# Mutating a helical minibinder against an exonuclease domain-containing protein

The starting design was a 67-residue minibinder with two helices, laid against a strongly basic surface of an exonuclease domain-containing protein.

Target sequence: MVFTVIDIETTGLSKHNNQITEIAAVKVKNGEIVEQFQSLVNPQTDIPKFITRLTGINNEMVKDSPTIKEILPYFIQFLGNDVFVAHNASFDFGFLEHNCQKHHNHCLENKRLCTRKLANRILPELPRKRLQDLCEYFDLTNQQAHRAMADVEVTTQVFNNFLTHLEKEEGISNIEDLIKFEMSPRRRR

Starting binder: QKEEQREEILEYIEEFRKQFPEVIKEDKPEWQERGGDDEEEVEEFREDIEFQFEQFFDELERLMKQV

The two are predicted to dock like this:
């Protein structure tokens, strides 16, 4: 099974009004990272000061970076048909899908898995499922929270722990069953 | 000064609060307006939106504690 774990940073929360400033992704085969993709992205607008404080990404860092239109063909090629994995995947997929459609008339059709939704089902007693809460739970270190590659590395470790748990405790070891589990009811736990 | 930093932080909070209606409008599925048996999907959708906001407010709170 091949998964691509993705994280983006943005200038805000609206895929229509805000812009991507960083993309990071890793391909995971048999629990191992085998390829990496990373780029800062020129959002072609000023980055709000709060966003710089949150992400560490400022206007100077991105001024000579490729635009989203320029980088997306390389991201699309990297992603291929792999399962799209992210922590709160609807956010990352929504931004990337919107921009692929807008700039390249390309529809992302990848299957998706969300580590936050998996955590809701696997760890129902954990009150919050932020990436940092999962880091604490699994005793993981995030070197630079809210930077895309650091978050991808941690998300990959969280995801690998979930895959191991699901195989051992639920007998789940294929993509179709993983997706079914992610969509299963969570209130009965 | 701390007061100027605090005013800047409050301005950023207001900016994110302006974004919330736009995010809901962008992601609102048509089936949620019909009602029915999909209460869990409606609730998880709301939680996805709240999660995006929660992360921004949590980071802001952490920054304010460093003052």
């Amino acid at each position: 099974m091949v998964f691509t774990v993705i994280d983006i940073e943005t200038t805000g929360l609206s895929k229509h009004n805000n812009q991507i400033t960083e993309i990071a992704a890793v391909k995971v085969k048999n629990g191992e990272i085998v390829e990496q993709f990373q780029s800062l992205v020129n959002p072609q607008t000023d980055i709000p000061k709060f966003i710089t404080r949150l992400t560490g990404i400022n206007n100077e860092m991105v001024k000579d970076s490729p635009t989203i239109k320029e980088i997306l063909p390389y991201f699309i090629q990297f992603l291929g048909n792999d399962v799209f994995v992210a922590h709160n995947a609807s956010f990352d997929f929504g931004f990337l899908e919107h921009n692929c459609q807008k700039h390249h008339n390309h529809c992302l059709e990848n299957k998706r898995l969300c580590t936050r939704k998996l955590a809701n089902r696997i760890l129902p007693e954990l009150p919050r499922k932020r990436l940092q809460d999962l880091c604490e739970y699994f005793d993981l270190t995030n070197q630079q929270a809210h930077r895309a590659m650091a978050d991808v590395e941690v998300t990959t470790q969280v995801f690998n722990n979930f895959l191991t748990h699901l195989e051992k405790e639920e007998g789940i070891s294929n993509i179709e069953d993983l997706i079914k589990f992610e969509m299963s009811p969570r209130r009965r736990r | 000064q701390k007061e100027e930093q605090r005013e800047e932080i409050l301005e950023y909070i207001e900016e994110f609060r302006k974004q919330f209606p736009e995010v809901i409008k962008e992601d609102k599925p048509e089936w949620q307006e019909r009602g029915g048996d999909d209460e869990e999907e409606v609730e998880e959708f709301r939680e996805d939106i709240e999660f995006q906001f929660e992360q921004f407010f949590d980071e802001l709170e952490r920054l304010m504690k460093q003052v």

The binder's first helix ran from target R53 and F50 to the target loop spanning L13 to H16. On its second helix, F51 nestled among target H87, N88, R116 and R130, while F53 and F56 rested on target L13. Nearby acidic side chains formed salt bridges with target R116, K117, R121, R128, R130 and R186.

All structures and outcomes here were computed by structure prediction, and none was measured in an assay. Each mutant was built from, and compared with, the best design so far, called the incumbent.

## F20A/E26Q/F56V

Against the starting design, F20A/E26Q/F56V likely won on binding. Binder Q26 kept a hydrogen bond to target S14 and packing on H16, though it made fewer contacts with this loop than the glutamate had. The smaller V56 still reached target L13 and F50, and position 20 had no steady contact in either form. These contacts did not explain the gain, and no single mutation could be credited. This mutant became the incumbent.

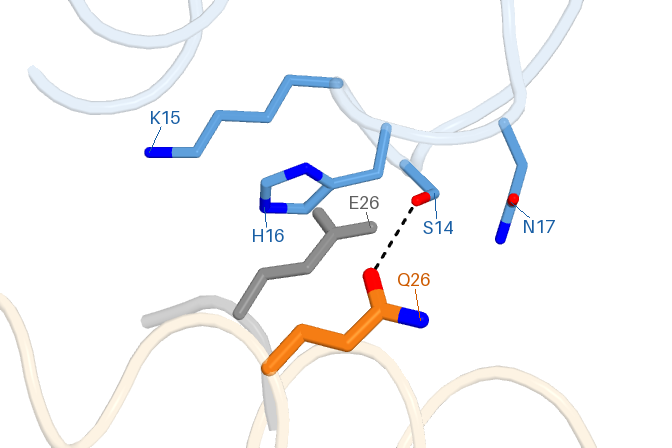
E26Q beside target S14, K15, H16 and N17, with the old side chain gray, the new one orange and the target's residues blue. In every panel, a dashed line is a polar contact in that particular model; the discussion ignores those that don't recur across predictions.

## F16L

The predicted consequence of F16L was weakened binding. Binder F16 had touched both target L13 and F50, whereas leucine reached only L13. New contacts from binder Y12 to target I51 and from binder Q52 to target N88 did not compensate. The aromatic ring was probably needed to span the two hydrophobic residues, and it stayed.

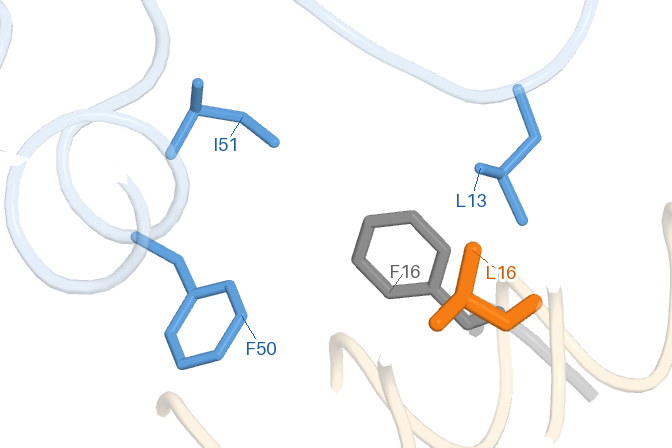
F16L with target L13, F50 and I51.

## D27E/K28L/L63I

For this binder, D27E/K28L/L63I was predicted to help binding greatly. Binder D27 had only grazed target K15, but glutamate, one methylene longer, packed against it. Position 28 made no steady contact, and I63 lay on target R53 as leucine had. Elsewhere, binder E30 and Q52 gained hydrogen bonds to target H16 and N88, respectively, while binder E40 lost one to the backbone of target R186. A better hold on the K15 loop may have contributed, although no mutation was isolated. All three were carried forward.

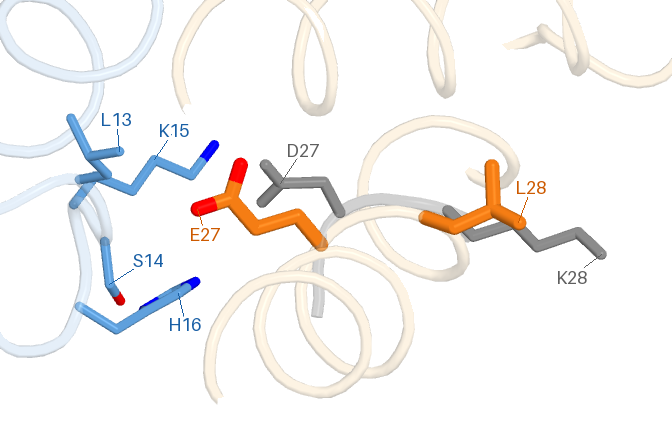
D27E and K28L beside target L13, S14, K15 and H16.

## E27Q/R34G/F51H

Against the incumbent, E27Q/R34G/F51H likely lost heavily on binding. The model could not place this mutant with confidence, so only the former contacts were informative. Binder E27 had packed on target K15, R34 had paired with target E97, and F51 had sat among target H87, N88, R116, K129 and R130. Lost charges, a helix-weakening glycine or the smaller, more polar ring could each have been responsible.

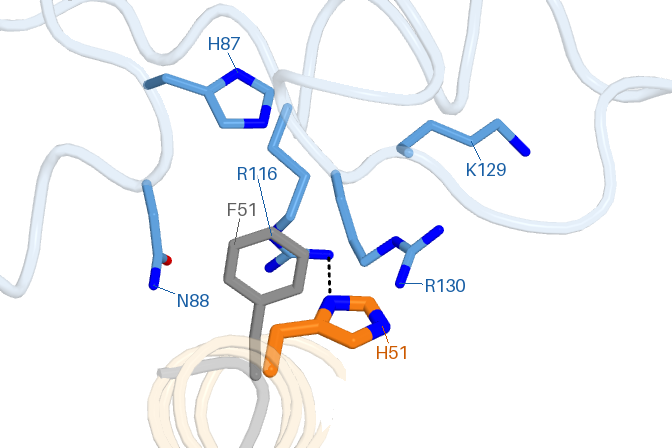
F51H with target H87, N88, R116, K129 and R130.

## K18A

The expected consequence of K18A was preserved binding. Neither lysine nor alanine at this position on the first helix touched the target steadily, which fitted the tie. The incumbent kept K18.

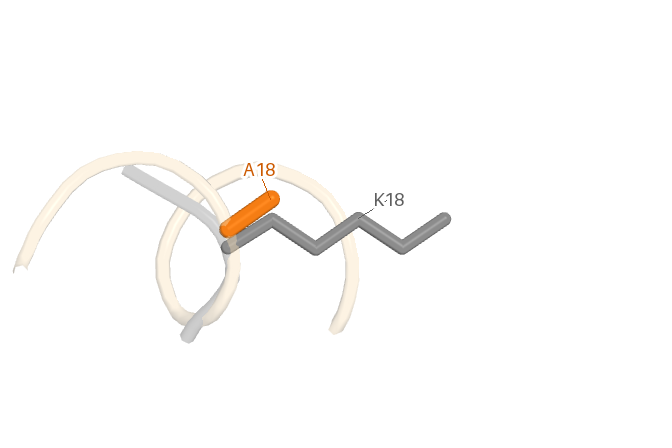
K18A, with no target residue close enough to be drawn.

## E27H/Q52L/Q55W

In the model, E27H/Q52L/Q55W hindered binding severely. Binder H27 left target K15 and merely brushed S90. L52 kept the packing on target F91 but lost L13 and, lacking an amide, the hydrogen bond to N88. Binder Q55 had skimmed target R130 and L131, whereas tryptophan packed on L13, F50 and L54.

The binder shifted, gaining contacts with target R53 and F50 through its first helix but pulling its F16 off target L13 and F50, and its Q26 off target H16. The bulky ring may have displaced a better arrangement.

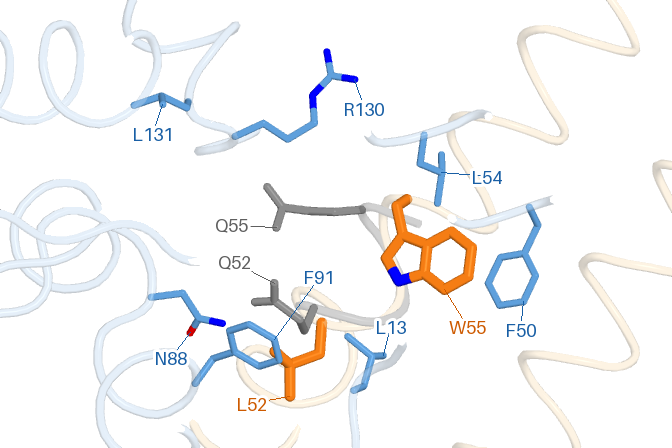
Q52L and Q55W among target L13, F50, L54, N88, F91, R130 and L131.

## I63W

Against the incumbent, I63W likely won on binding. Near the end of the second helix, isoleucine had touched only target R53, while tryptophan covered both R53 and F50. A broad indole ring suits such a site, since it can lie against an arginine and an aromatic neighbor together. Binder V56 and E59 also picked up packing on target F50, and binder Q66 hydrogen-bonded to target R53. The gain belonged to this one mutation, and the mutant became the incumbent.

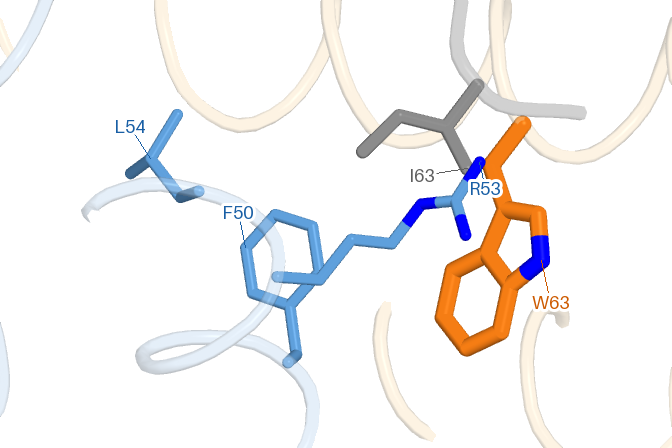
I63W with target F50, R53 and L54.

## K2R/Q5L/W63I

The computed consequence of K2R/Q5L/W63I was greatly weakened binding. Binder position 2 stayed clear of the target, and L5 made a new contact with target R53. I63 packed on target R53 and L54 but missed F50. Binder V56 and E59 also lost target F50, and binder Q52 lost target L13. Removing the tryptophan probably explained part of the drop, though the other mutations may have added to it.

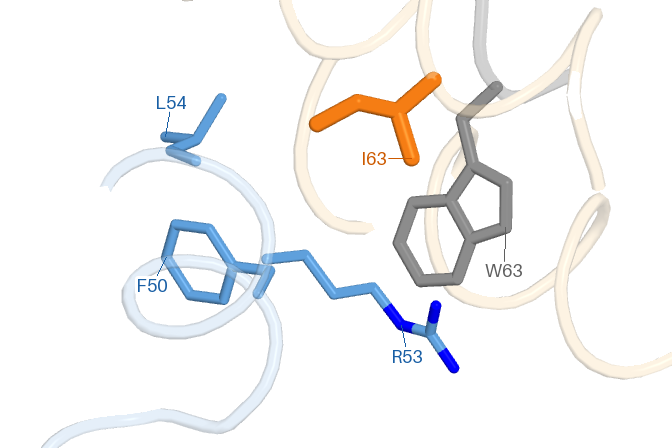
W63I with target F50, R53 and L54.

## Q5L/F16L/W63I

For this binder, Q5L/F16L/W63I was predicted to hinder binding. Binder L5 and L16 only grazed target F50 and L13, respectively, and I63 retained just target R53. Binder V56 and E59 again came off target F50, and Q52 off target L13. The loss agreed with the single mutants at 16 and 63, although the contacts did not explain why it was milder than the preceding one.

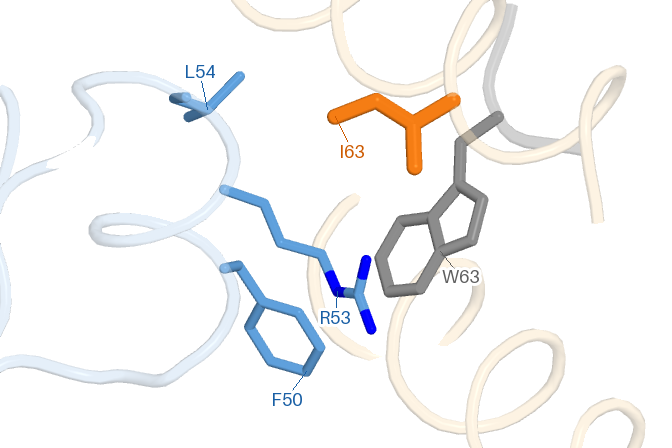
W63I beside target F50, R53 and L54.

## I9L/Y12F/E15A

Against the incumbent, I9L/Y12F/E15A likely lost on binding by a wide margin. Binder positions 9 and 15 had no steady target contact before or after, and F12 packed on target F50 as tyrosine had. The contacts offered no explanation for the loss.

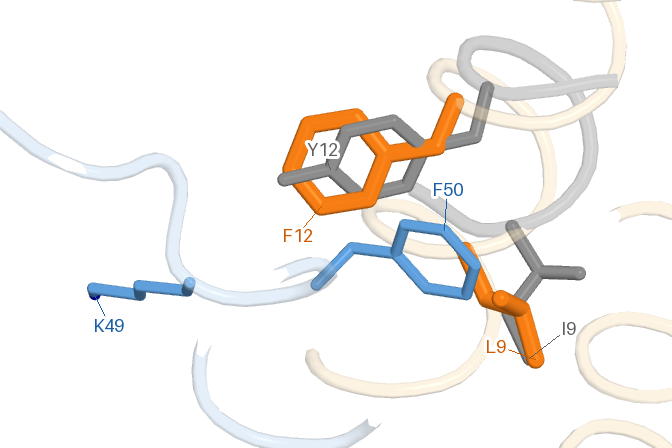
Y12F and I9L near target K49 and F50.

## E8M/D48V/Q66M

The predicted consequence of E8M/D48V/Q66M was much weaker binding. Binder D48 had bridged to target R116 and K117 and hydrogen-bonded to S90 and, through backbone, N88. Valine offered only packing on target N88 and F91. Binder M8 traded a salt bridge with target K49 for packing on R53, and M66 lost the hydrogen bond to target R53.

The binder settled differently, making some new contacts but separating its F16 from target L13 and F50, and its E40 from target R186. Hydrophobic packing was apparently a poor substitute for these polar links taken together.

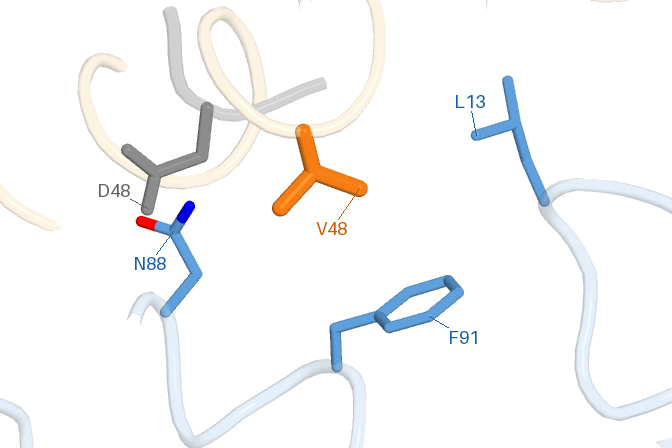
D48V with target L13, N88 and F91, the old binder laid onto the new pose.

## E30M/E47P/E59K

In the model, E30M/E47P/E59K hindered binding severely. No reliable placement emerged. The binder's three glutamates had each paired with a positive target residue: E30 with K15, E47 with R186 and E59 with R53. Methionine removed a charge, lysine reversed one, and proline probably disrupted the second helix as well. Their separate costs remained unknown.

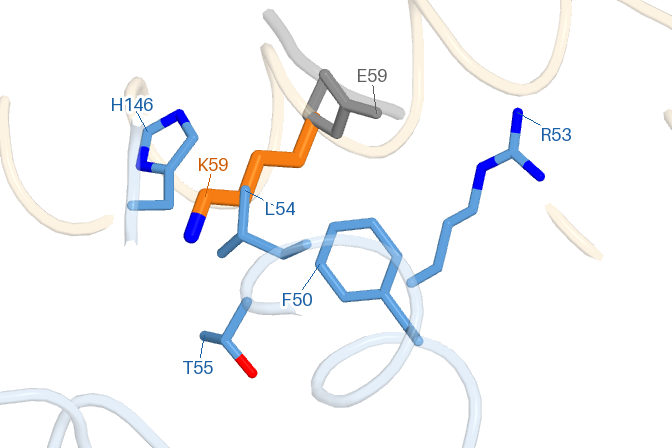
E59K near target F50, R53 and L54, the mutant laid onto the earlier design's pose.

## F16Q/Q26D/E44R

Against the incumbent, F16Q/Q26D/E44R likely lost badly on binding. Its position on the target was too uncertain to interpret. Binder F16 had covered target L13 and F50, Q26 had packed on target H16, and E44 had bridged target R121 and R186. A polar group on the hydrophobic patch and an arginine facing other arginines were both plausible causes.

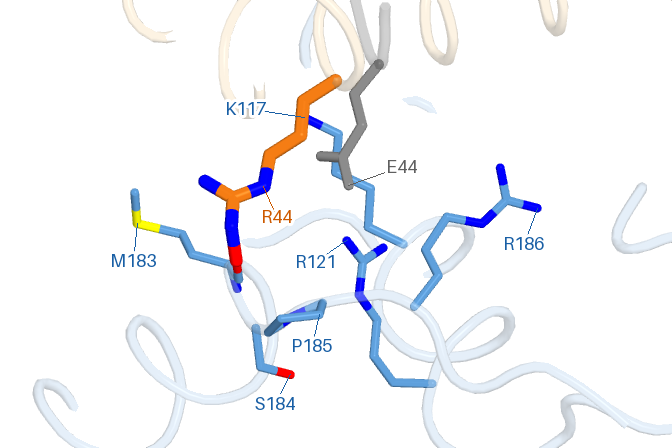
E44R with target K117, R121, M183 and R186.

## I9L

The computed consequence of I9L was weakened binding. Neither isomer touched the target steadily, so direct contacts could not account for it. The changed branching may have altered packing within the binder, and I9 was retained.

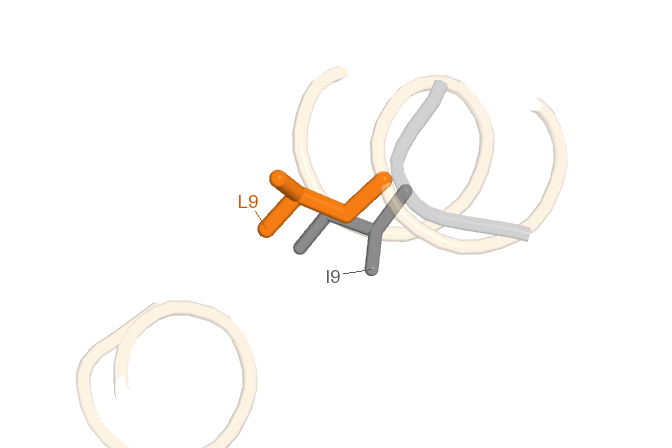
I9L, with no target residue near enough to appear.

## E40D

For this binder, E40D was predicted to be binding-neutral. The shorter aspartate kept the salt bridge to target R186, perhaps because a long, flexible arginine can adjust to either acid. The incumbent kept E40.

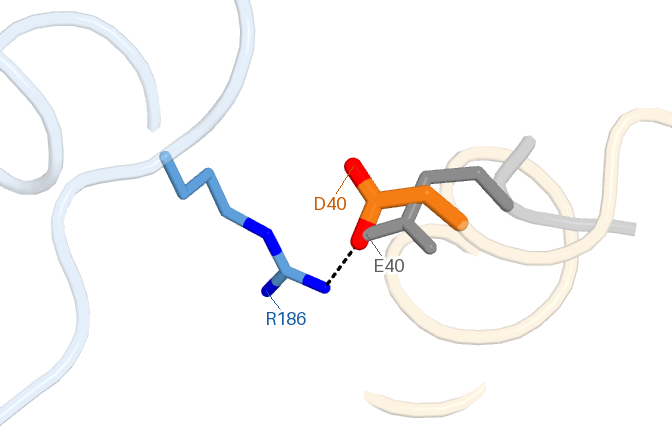
E40D with target R186.

## E27K/E30L/V56A

Against the incumbent, E27K/E30L/V56A likely lost heavily on binding. The model found no convincing arrangement for the pair. Binder E27 and E30 had both engaged target K15, with E30 also hydrogen-bonding to H16, so the mutations probably left a lysine facing a lysine with neither acid to offset it. Alanine also shortened the binder side chain that had reached target L13 and F50.

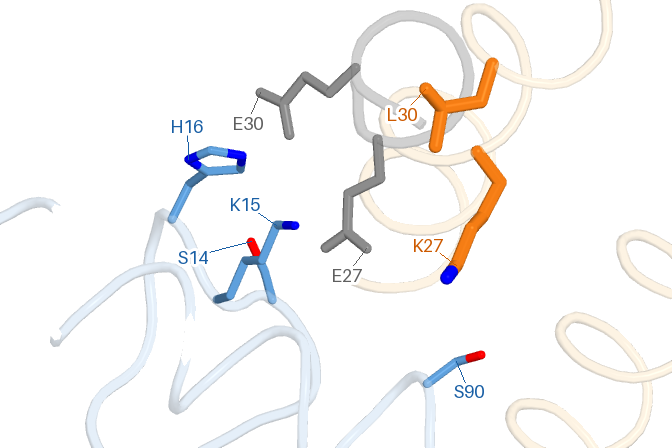
E27K and E30L with target S14, K15, H16 and S90.

## Y12H/F51Y/F53Y

The expected consequence of Y12H/F51Y/F53Y was preserved binding. Binder H12 still packed on target F50, and Y53 on target L13. Y51 hydrogen-bonded to target H87 and kept its packing on N88, R116 and R130, though not K129. Binder Q55 gained target R130, while binder F16 lost target L13. These rings were tolerated as a set, possibly with gains and losses canceling, and the incumbent stood.

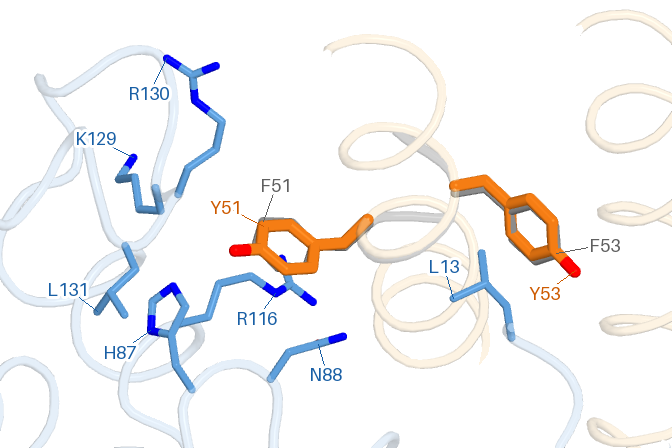
F51Y and F53Y with target L13, H87, N88, R116, K129 and R130.

## Y12F

In the model, Y12F hindered binding severely. Phenylalanine still packed on target F50, so the contacts left the loss unexplained. Removing the hydroxyl alone was nevertheless enough for a large drop, making it a likely contributor in I9L/Y12F/E15A. Since histidine had been tolerated, albeit alongside other mutations, this position may prefer a ring with a polar group.

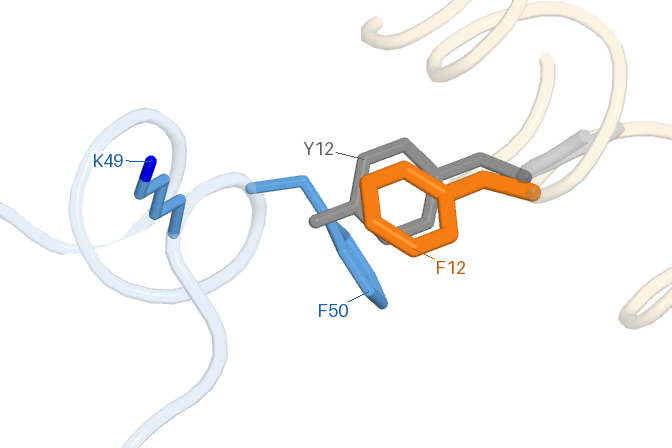
Y12F with target K49 and F50.

## The final design and what the target favors

The best design overall was the incumbent established by I63W. It differed from the start by F20A/E26Q/D27E/K28L/F56V/L63W, had a confidently modelled interface, and was predicted to bind far better.

Final binder: QKEEQREEILEYIEEFRKQAPEVIKQELPEWQERGGDDEEEVEEFREDIEFQFEQVFDELERWMKQV

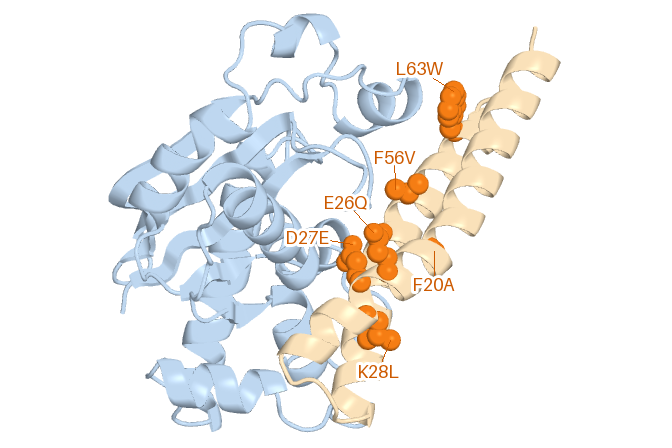
The whole final complex, with the target pale blue, the binder pale orange and the side chains that differ from the start as orange spheres.

The predictions favored broad coverage of target L13, F50 and R53. Single mutants supported phenylalanine over leucine at binder position 16, tryptophan over isoleucine at 63, and tyrosine over phenylalanine at 12. Valine sufficed at 56, and phenylalanine or tyrosine fitted at 51 and 53, with the ring at 51 lodged among target H87, N88, R116 and R130.

Around these rings, the predictions favored acids facing the target's positive charges: binder E27 and E30 at target K15, D48 at R116 and K117, E59 at R53, and E40, E44 and E47 around R186. Aspartate served equally well at 40. Binder Q52 supplied an amide for target N88. Most of this polar evidence came from combined mutations, so it supported the network more firmly than any one member.

The changes to avoid, by these predictions, were stripping or reversing those acidic charges, shrinking the rings at 16 and 63, and losing the polar group at 12. A mid-helix proline and a tryptophan at 55 were also suspect, though neither was isolated. Even away from the interface, the model favored keeping binder I9, so a lack of target contact did not make a position free to change.